The binder covered a patch of the T3SS negative regulator GrlR from Propionispira that was made mostly of loops, with a stretch of strand alongside. Every structure and binding outcome here came from computational prediction, and none was measured in an experiment.

Target sequence, possibly a single domain of the protein: MEKSLWSVDFHSHDLSFGSGIVAFIENTVVGGDLSFYYVGTYSEKNDELSATVTITQFSPGISVFGQLKECTVIITGKRENSKISFSGYVDQHPELEVVAYMEKLTNI

Starting minibinder, 91 residues: HIKGENAFARQRLLEDYKELYKILKKVLESGKENYSVVKIVAENFFSLTADFYDENEDIDERLEKLEKMPYDEQVRVMLEKLEENIEILEQ

In the starting model, the binder's first helix lay against target I62 and reached F17, L34, S35 and P60. Its second helix ran from target H13, L15 and F17 across the loop spanning P60 to Q67, and its third helix also met Q67. All mutations were in the binder. Each mutant was built on the best design so far and compared with it.

Given E43→D and N44→L, the model expected greatly diminished binding. On the second helix, E43 had rested against target G66 and Q67 and hydrogen-bonded to Q67, while N44 had lain against I62 and bonded to the backbone of S63. The mutant could not be placed reliably on the target. Aspartate has less reach than glutamate and a leucine side chain cannot hydrogen-bond, so either mutation might have been responsible. Both were dropped.

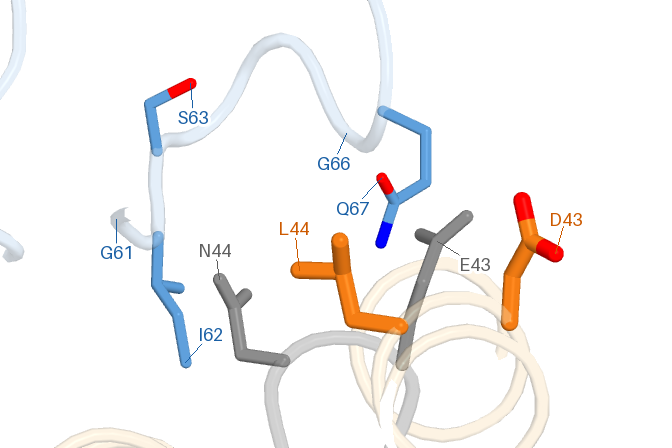
E43→D and N44→L near target I62, S63, G66 and Q67, with old side chains in gray, new ones in orange and target residues in blue. Only one of the repeated predictions is pictured each time, with dashes for its possible hydrogen bonds; the text goes by what most predictions agree on, which may be fewer bonds.

R12→L with E43→Y sharply weakened predicted affinity. From the first helix, R12 had touched target L34 and hydrogen-bonded to S35 and the backbone of P60. Leucine could offer neither bond, and tyrosine put a bulky ring where E43 had met Q67. With no dependable binding position to inspect, the blame could not be divided, and the starting design stayed.

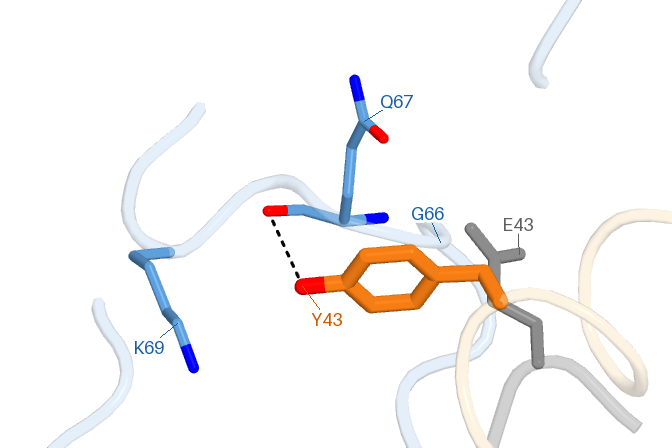
E43→Y near target G66, Q67 and K69.

S36→G and D51→E, when placed in the starting design, shifted predicted binding favorably. Both sat on the second helix. D51 had only grazed target P60, whereas the longer E51 rested against it and formed a salt bridge with target K69. G36 gave up most of the serine's contact with target H13, but the binder's loop residue N34 gained a hydrogen bond to the H13 backbone, and V37 gained contact with F17. The extra reach at 51 and the resettling near 36 could each have helped. This mutant became the best design so far.

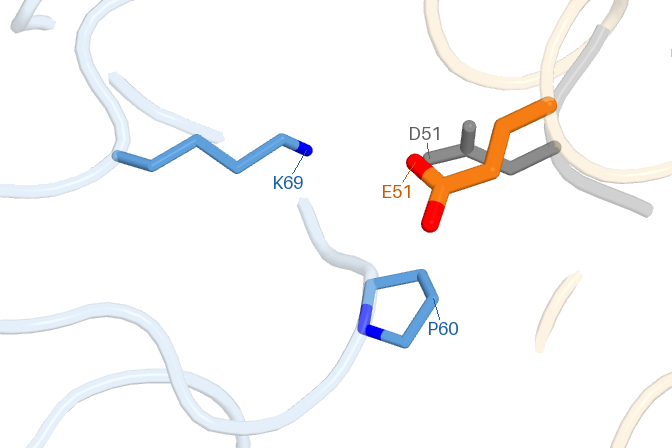
D51→E beside target P60 and K69.

L20→I was evaluated next, and the verdict was a large predicted loss. L20, on the first helix, had lain against target I62, and the mutant gave no trustworthy arrangement of the complex. Isoleucine is just as hydrophobic, but it branches closer to the backbone and favors helices less, which suggested that the shape of leucine mattered here. L20 was kept.

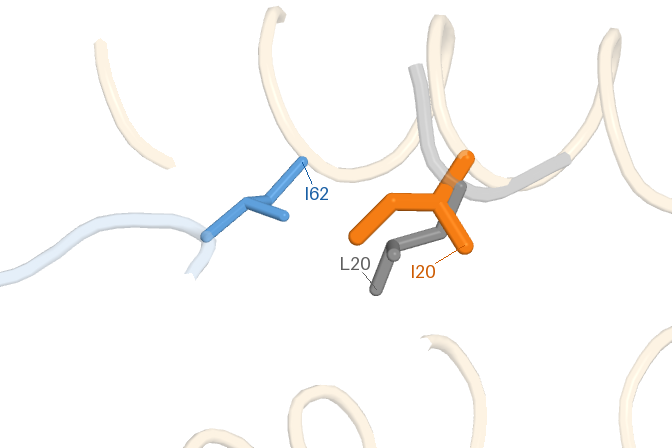
L20→I beside target I62, with the mutant overlaid on the earlier design's pose.

With I40→T and N44→D, the model expected much poorer binding. I40, on the second helix, had covered target F17, and threonine offered that aromatic ring a smaller, more polar partner. Aspartate kept the size of N44 but replaced its hydrogen-bond donor with a negative charge close to the target's S63 backbone. Both were plausible causes, though the placement was too uncertain to tell. Neither was kept.

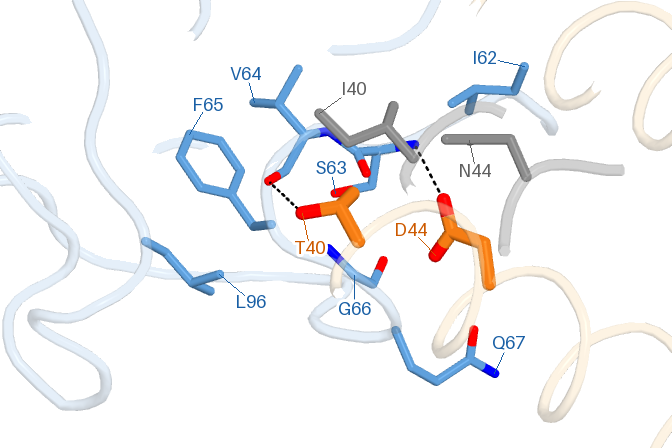
I40→T and N44→D near target I62, S63, V64, F65, G66 and Q67.

E51→D with M69→L weakened predicted affinity. Shortened back to aspartate, position 51 lost both its contact with target P60 and its salt bridge to target K69. The binder's own position 69, in a loop, had no lasting contact with the target as either methionine or leucine. Lost reach at 51 was therefore the likelier explanation, although an indirect effect of the loop mutation was not excluded. The mutant was set aside.

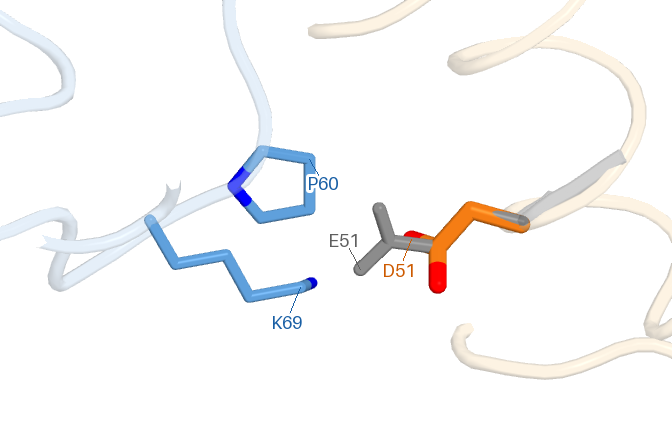
E51→D beside target P60 and K69.

R12→H, introduced alone, moved predicted binding unfavorably. In the best design so far, R12 had hydrogen-bonded to target S59 and the backbone of P60. Histidine held no stable contact, probably because it was too short to span the gap. Binder V37 picked up contact with target H13, and E43 a bond to the Q67 backbone, but these evidently did not compensate. R12 stayed.

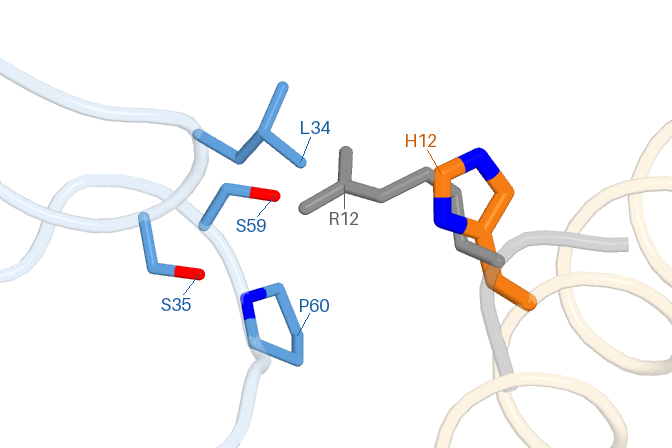
R12→H near target L34, S35, S59 and P60.

For N44→A with E51→H, the verdict was a heavy predicted loss. Alanine removed the amide that had bonded to the target's S63 backbone, along with much of the surface that had met I62. Histidine removed the negative charge paired with target K69. The model found no convincing fit, the two effects could not be separated, and both mutations were discarded.

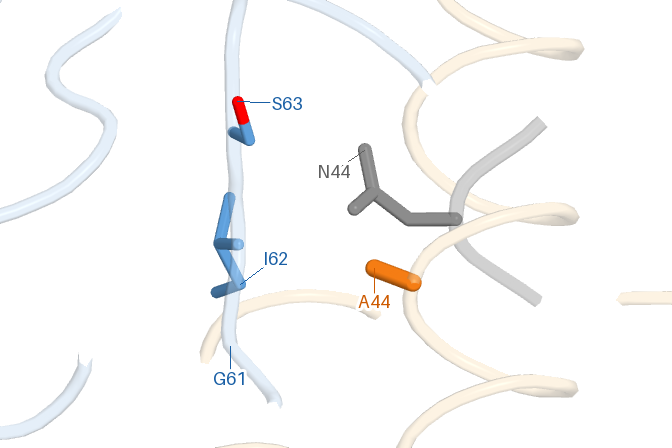
N44→A near target G61, I62 and S63.

Given E51→K, the model expected severely diminished binding. The glutamate had touched target P60 and paired with K69, and this single substitution left the binder without a reliable position. Lysine is long enough to reach, so the likely trouble was a positive charge repelled by the target's own lysine. E51 was retained.

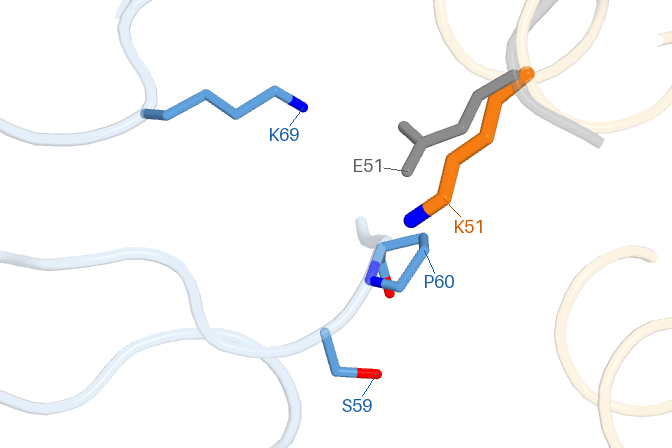
E51→K near target S59, P60 and K69, with the mutant overlaid on the earlier design's pose.

N44→D with L48→K greatly weakened predicted affinity. L48, one turn along the second helix from N44, had rested on target P60 and G61. Together the mutations put charges against a loop surface offering mainly nonpolar groups and backbone, where shedding their water would probably be costly. No well-defined complex emerged to confirm this, and neither was carried forward.

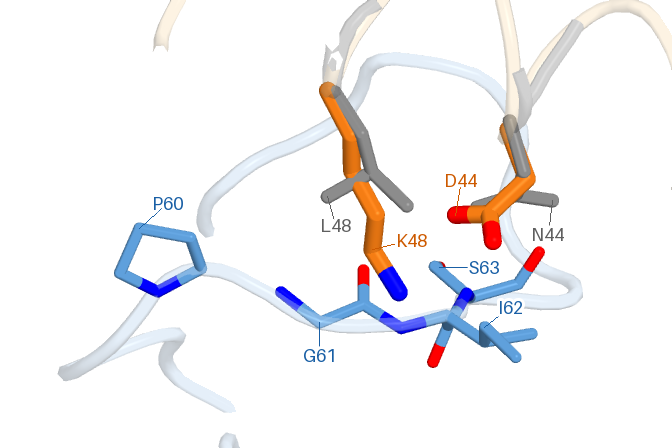
N44→D and L48→K near target P60, G61, I62 and S63, with the mutant overlaid on the earlier design's pose.

D60→Y, when placed in the best design so far, left predicted binding about where it was. Binder D60, on the third helix, had hydrogen-bonded to target Q67, and the tyrosine only brushed that residue. The bond thus appeared to contribute little, perhaps because it lay at the rim of the interface. With nothing gained, D60 remained.

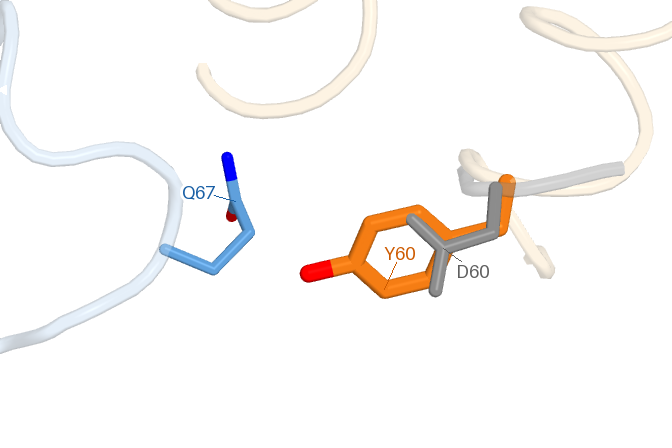
D60→Y beside target Q67.

D16→L and E19→R were evaluated together, and the verdict was a predicted gain. Both acidic residues had lain on the first helix against target I62. L16 spread across P60, G61 and I62, a nonpolar surface that should suit leucine better than a carboxylate. R19 kept the I62 contact and added a hydrogen bond to the backbone of target F17. Binder I40 also gained contact with target V64, and F52 with P60, while E43 lost its hold on Q67 and L48 drew away from P60. Neither mutation could be credited alone, and both went into the new best design so far.

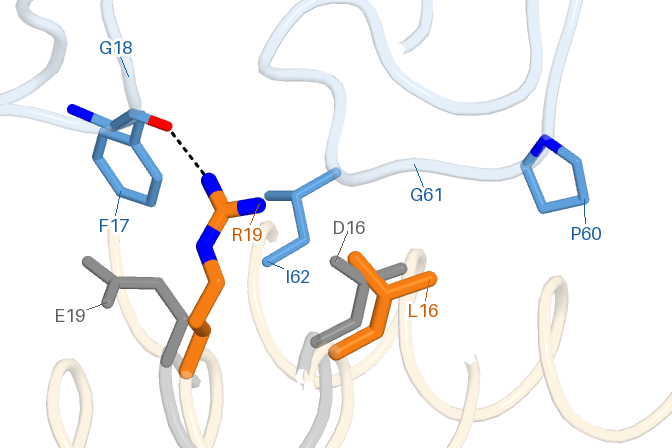
D16→L and E19→R near target F17, G18, P60, G61 and I62.

With L16→W, the model expected binding to fall steeply. Tryptophan still touched target G61 and I62 but lost P60, and binder R12 lost its hydrogen bond to target S59. The large ring probably fitted this spot poorly and disturbed the arginine one turn away, so more hydrophobic bulk was no substitute for fit. L16 was kept.

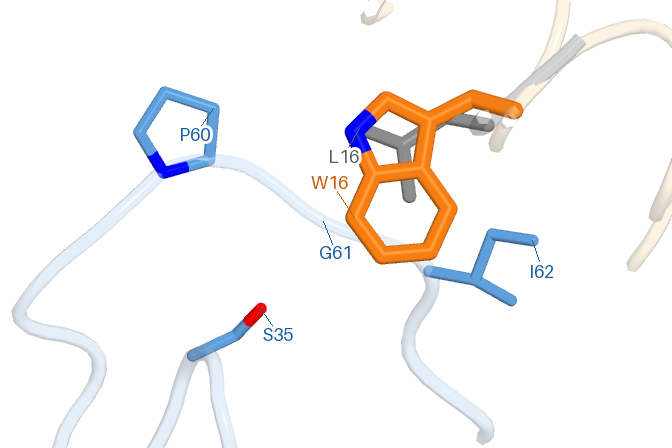
L16→W near target S35, P60, G61 and I62.

L48→Y weakened predicted affinity. By then L48 was only skimming target P60 and G61. Tyrosine settled against both and hydrogen-bonded to target Q57 and the G61 backbone, but binder L16 and F52 each lost contact with P60. The ring may have won its own contacts by pushing the rest of the binder off the proline. The mutation was dropped.

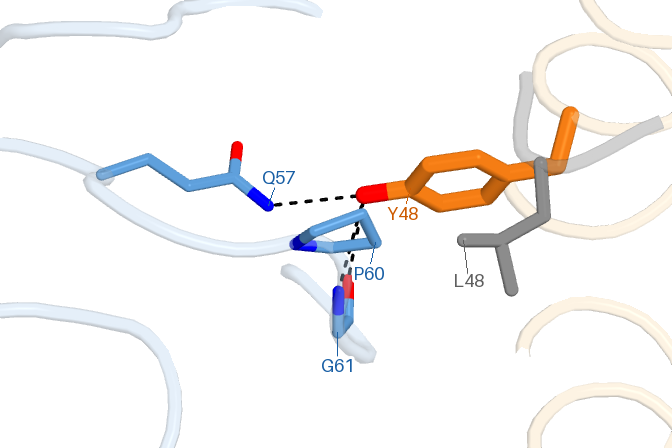
L48→Y near target Q57, P60 and G61.

N34→S and N44→I, when added to the best design so far, shifted predicted binding very unfavorably. Serine shortened the binder loop residue that had bonded to the target's H13 backbone, and isoleucine could not reproduce the bond from N44 to the S63 backbone. Losing either might have unseated the binder, whose position became uncertain. Both asparagines stayed.

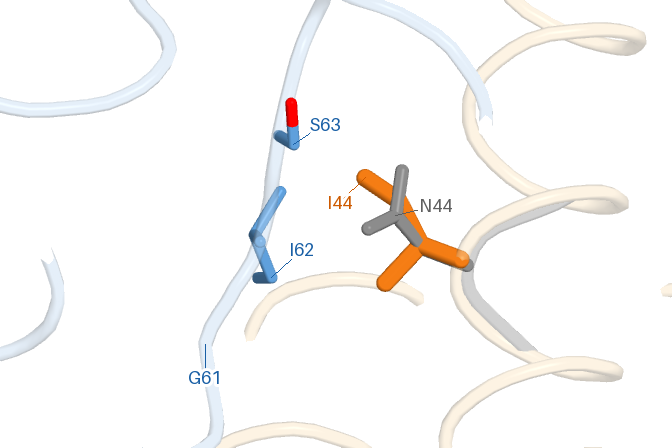
N44→I near target G61, I62 and S63, with the mutant overlaid on the earlier design's pose.

For S47→V, the verdict was a predicted gain. S47, on the second helix, had made no persistent contact with the target. Valine lay against target Q67, and binder E43, one turn away, recovered both its contact and its hydrogen bond with that glutamine. The small nonpolar side chain probably filled a gap and steadied Q67 where E43 could reach it. This mutant became the best design so far.

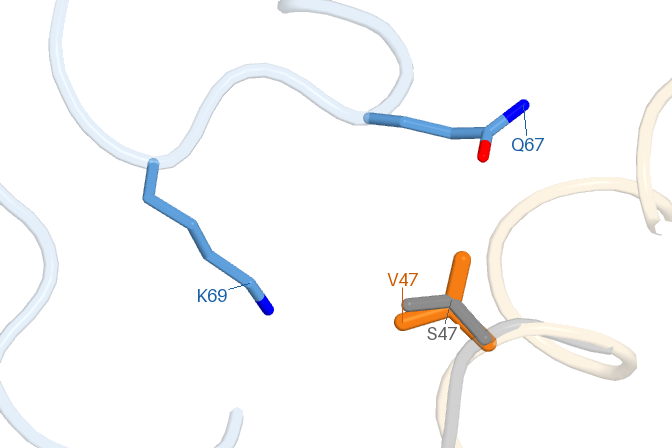
S47→V beside target Q67 and K69.

Given L16→M and F52→Y, the model expected diminished binding. Methionine kept target P60 and G61 but lost I62. On the second helix, F52 had rested on P60, and tyrosine no longer held a contact there. The more flexible chain at 16 or the added hydroxyl at 52 could each have loosened the nonpolar fit around this loop. Neither was adopted.

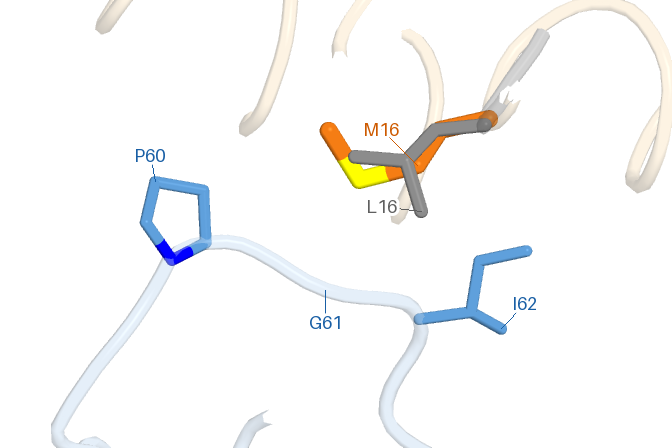
L16→M near target P60, G61 and I62.

E51→L left predicted affinity essentially as it was. The salt bridge to target K69 disappeared, and leucine lay against P60 instead, apparently an even trade. Set beside the aspartate and lysine mutants, this suggested that position 51 needed to reach either K69 or P60 without bringing a positive charge. E51 was retained.

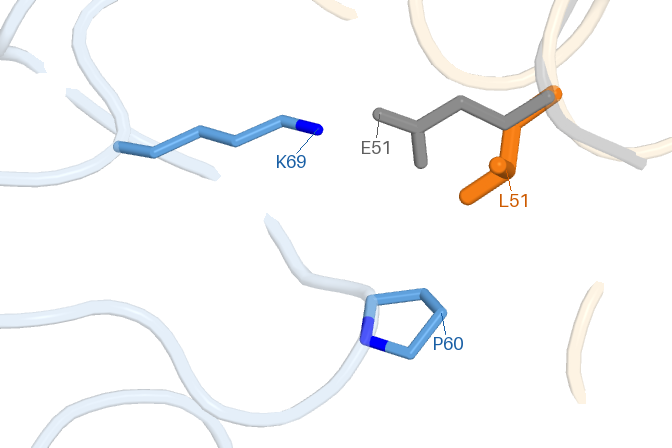
E51→L beside target P60 and K69.

L20→Y and N44→Y, when placed in the best design so far, shifted predicted binding strongly for the worse. The original residues had both met target I62, from the first and second helices, and N44 had also bonded to the S63 backbone. Two large rings probably crowded this region, although the model offered no credible placement to check. Both were discarded.

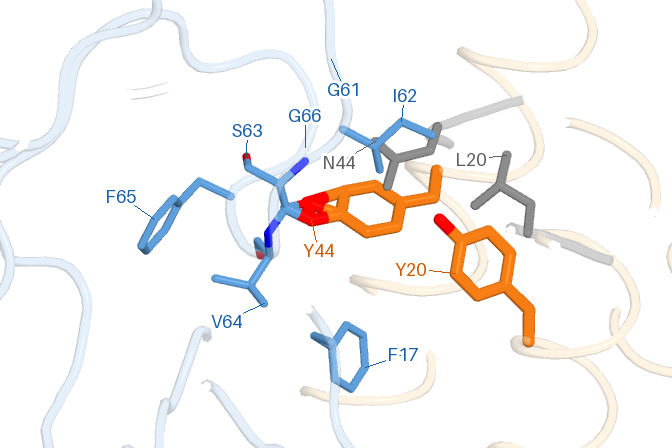
L20→Y and N44→Y near target F17, G61, I62, S63 and V64.

The best design overall carried D16→L, E19→R, S36→G, S47→V and D51→E. Its predicted binding was far better than that of the starting design, and its interface was modelled with confidence.

Final sequence: HIKGENAFARQRLLELYKRLYKILKKVLESGKENYGVVKIVAENFFVLTAEFYDENEDIDERLEKLEKMPYDEQVRVMLEKLEENIEILEQ

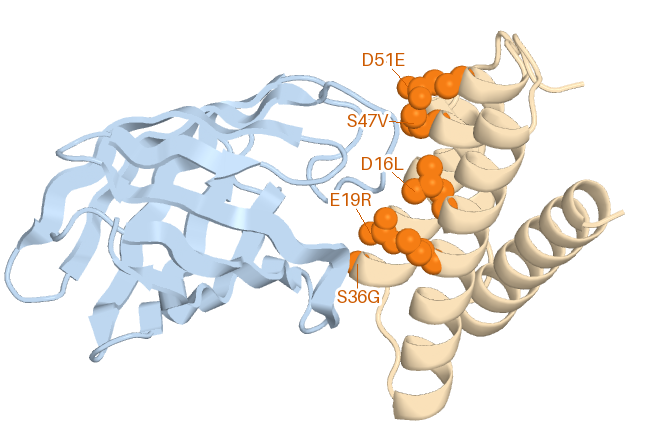
The final complex, with the target in pale blue, the binder in pale orange and side chains that differ from the start as orange spheres.

The predictions favored a close nonpolar fit around the target's P60–G61–I62 loop, supplied by binder L16, L20 and F52, with leucine preferred over tryptophan at 16 and over isoleucine at 20. Beside it, binder I23, V37 and I40 covered target F17, with V37 also meeting L15 and I40 meeting V64. At target Q67, the favored arrangement was a small hydrophobic residue at binder 47 next to a hydrogen-bonding glutamate at 43, while the bond from binder D60 seemed dispensable.

The favored polar side chains largely addressed the target's backbone: binder R12 at P60 (also bonding to S35), R19 at F17, N34 at H13 and N44 at S63. Every mutant that replaced N44 was predicted to bind far worse, though each carried a second mutation, so the case for asparagine was consistent but indirect. Binder position 51 accepted either a glutamate reaching target K69 or a leucine reaching P60. The predictions argued against a positive charge facing K69, shorter polar residues at 12 or 51, and bulky rings at 16 or 48, even when a ring made new hydrogen bonds of its own.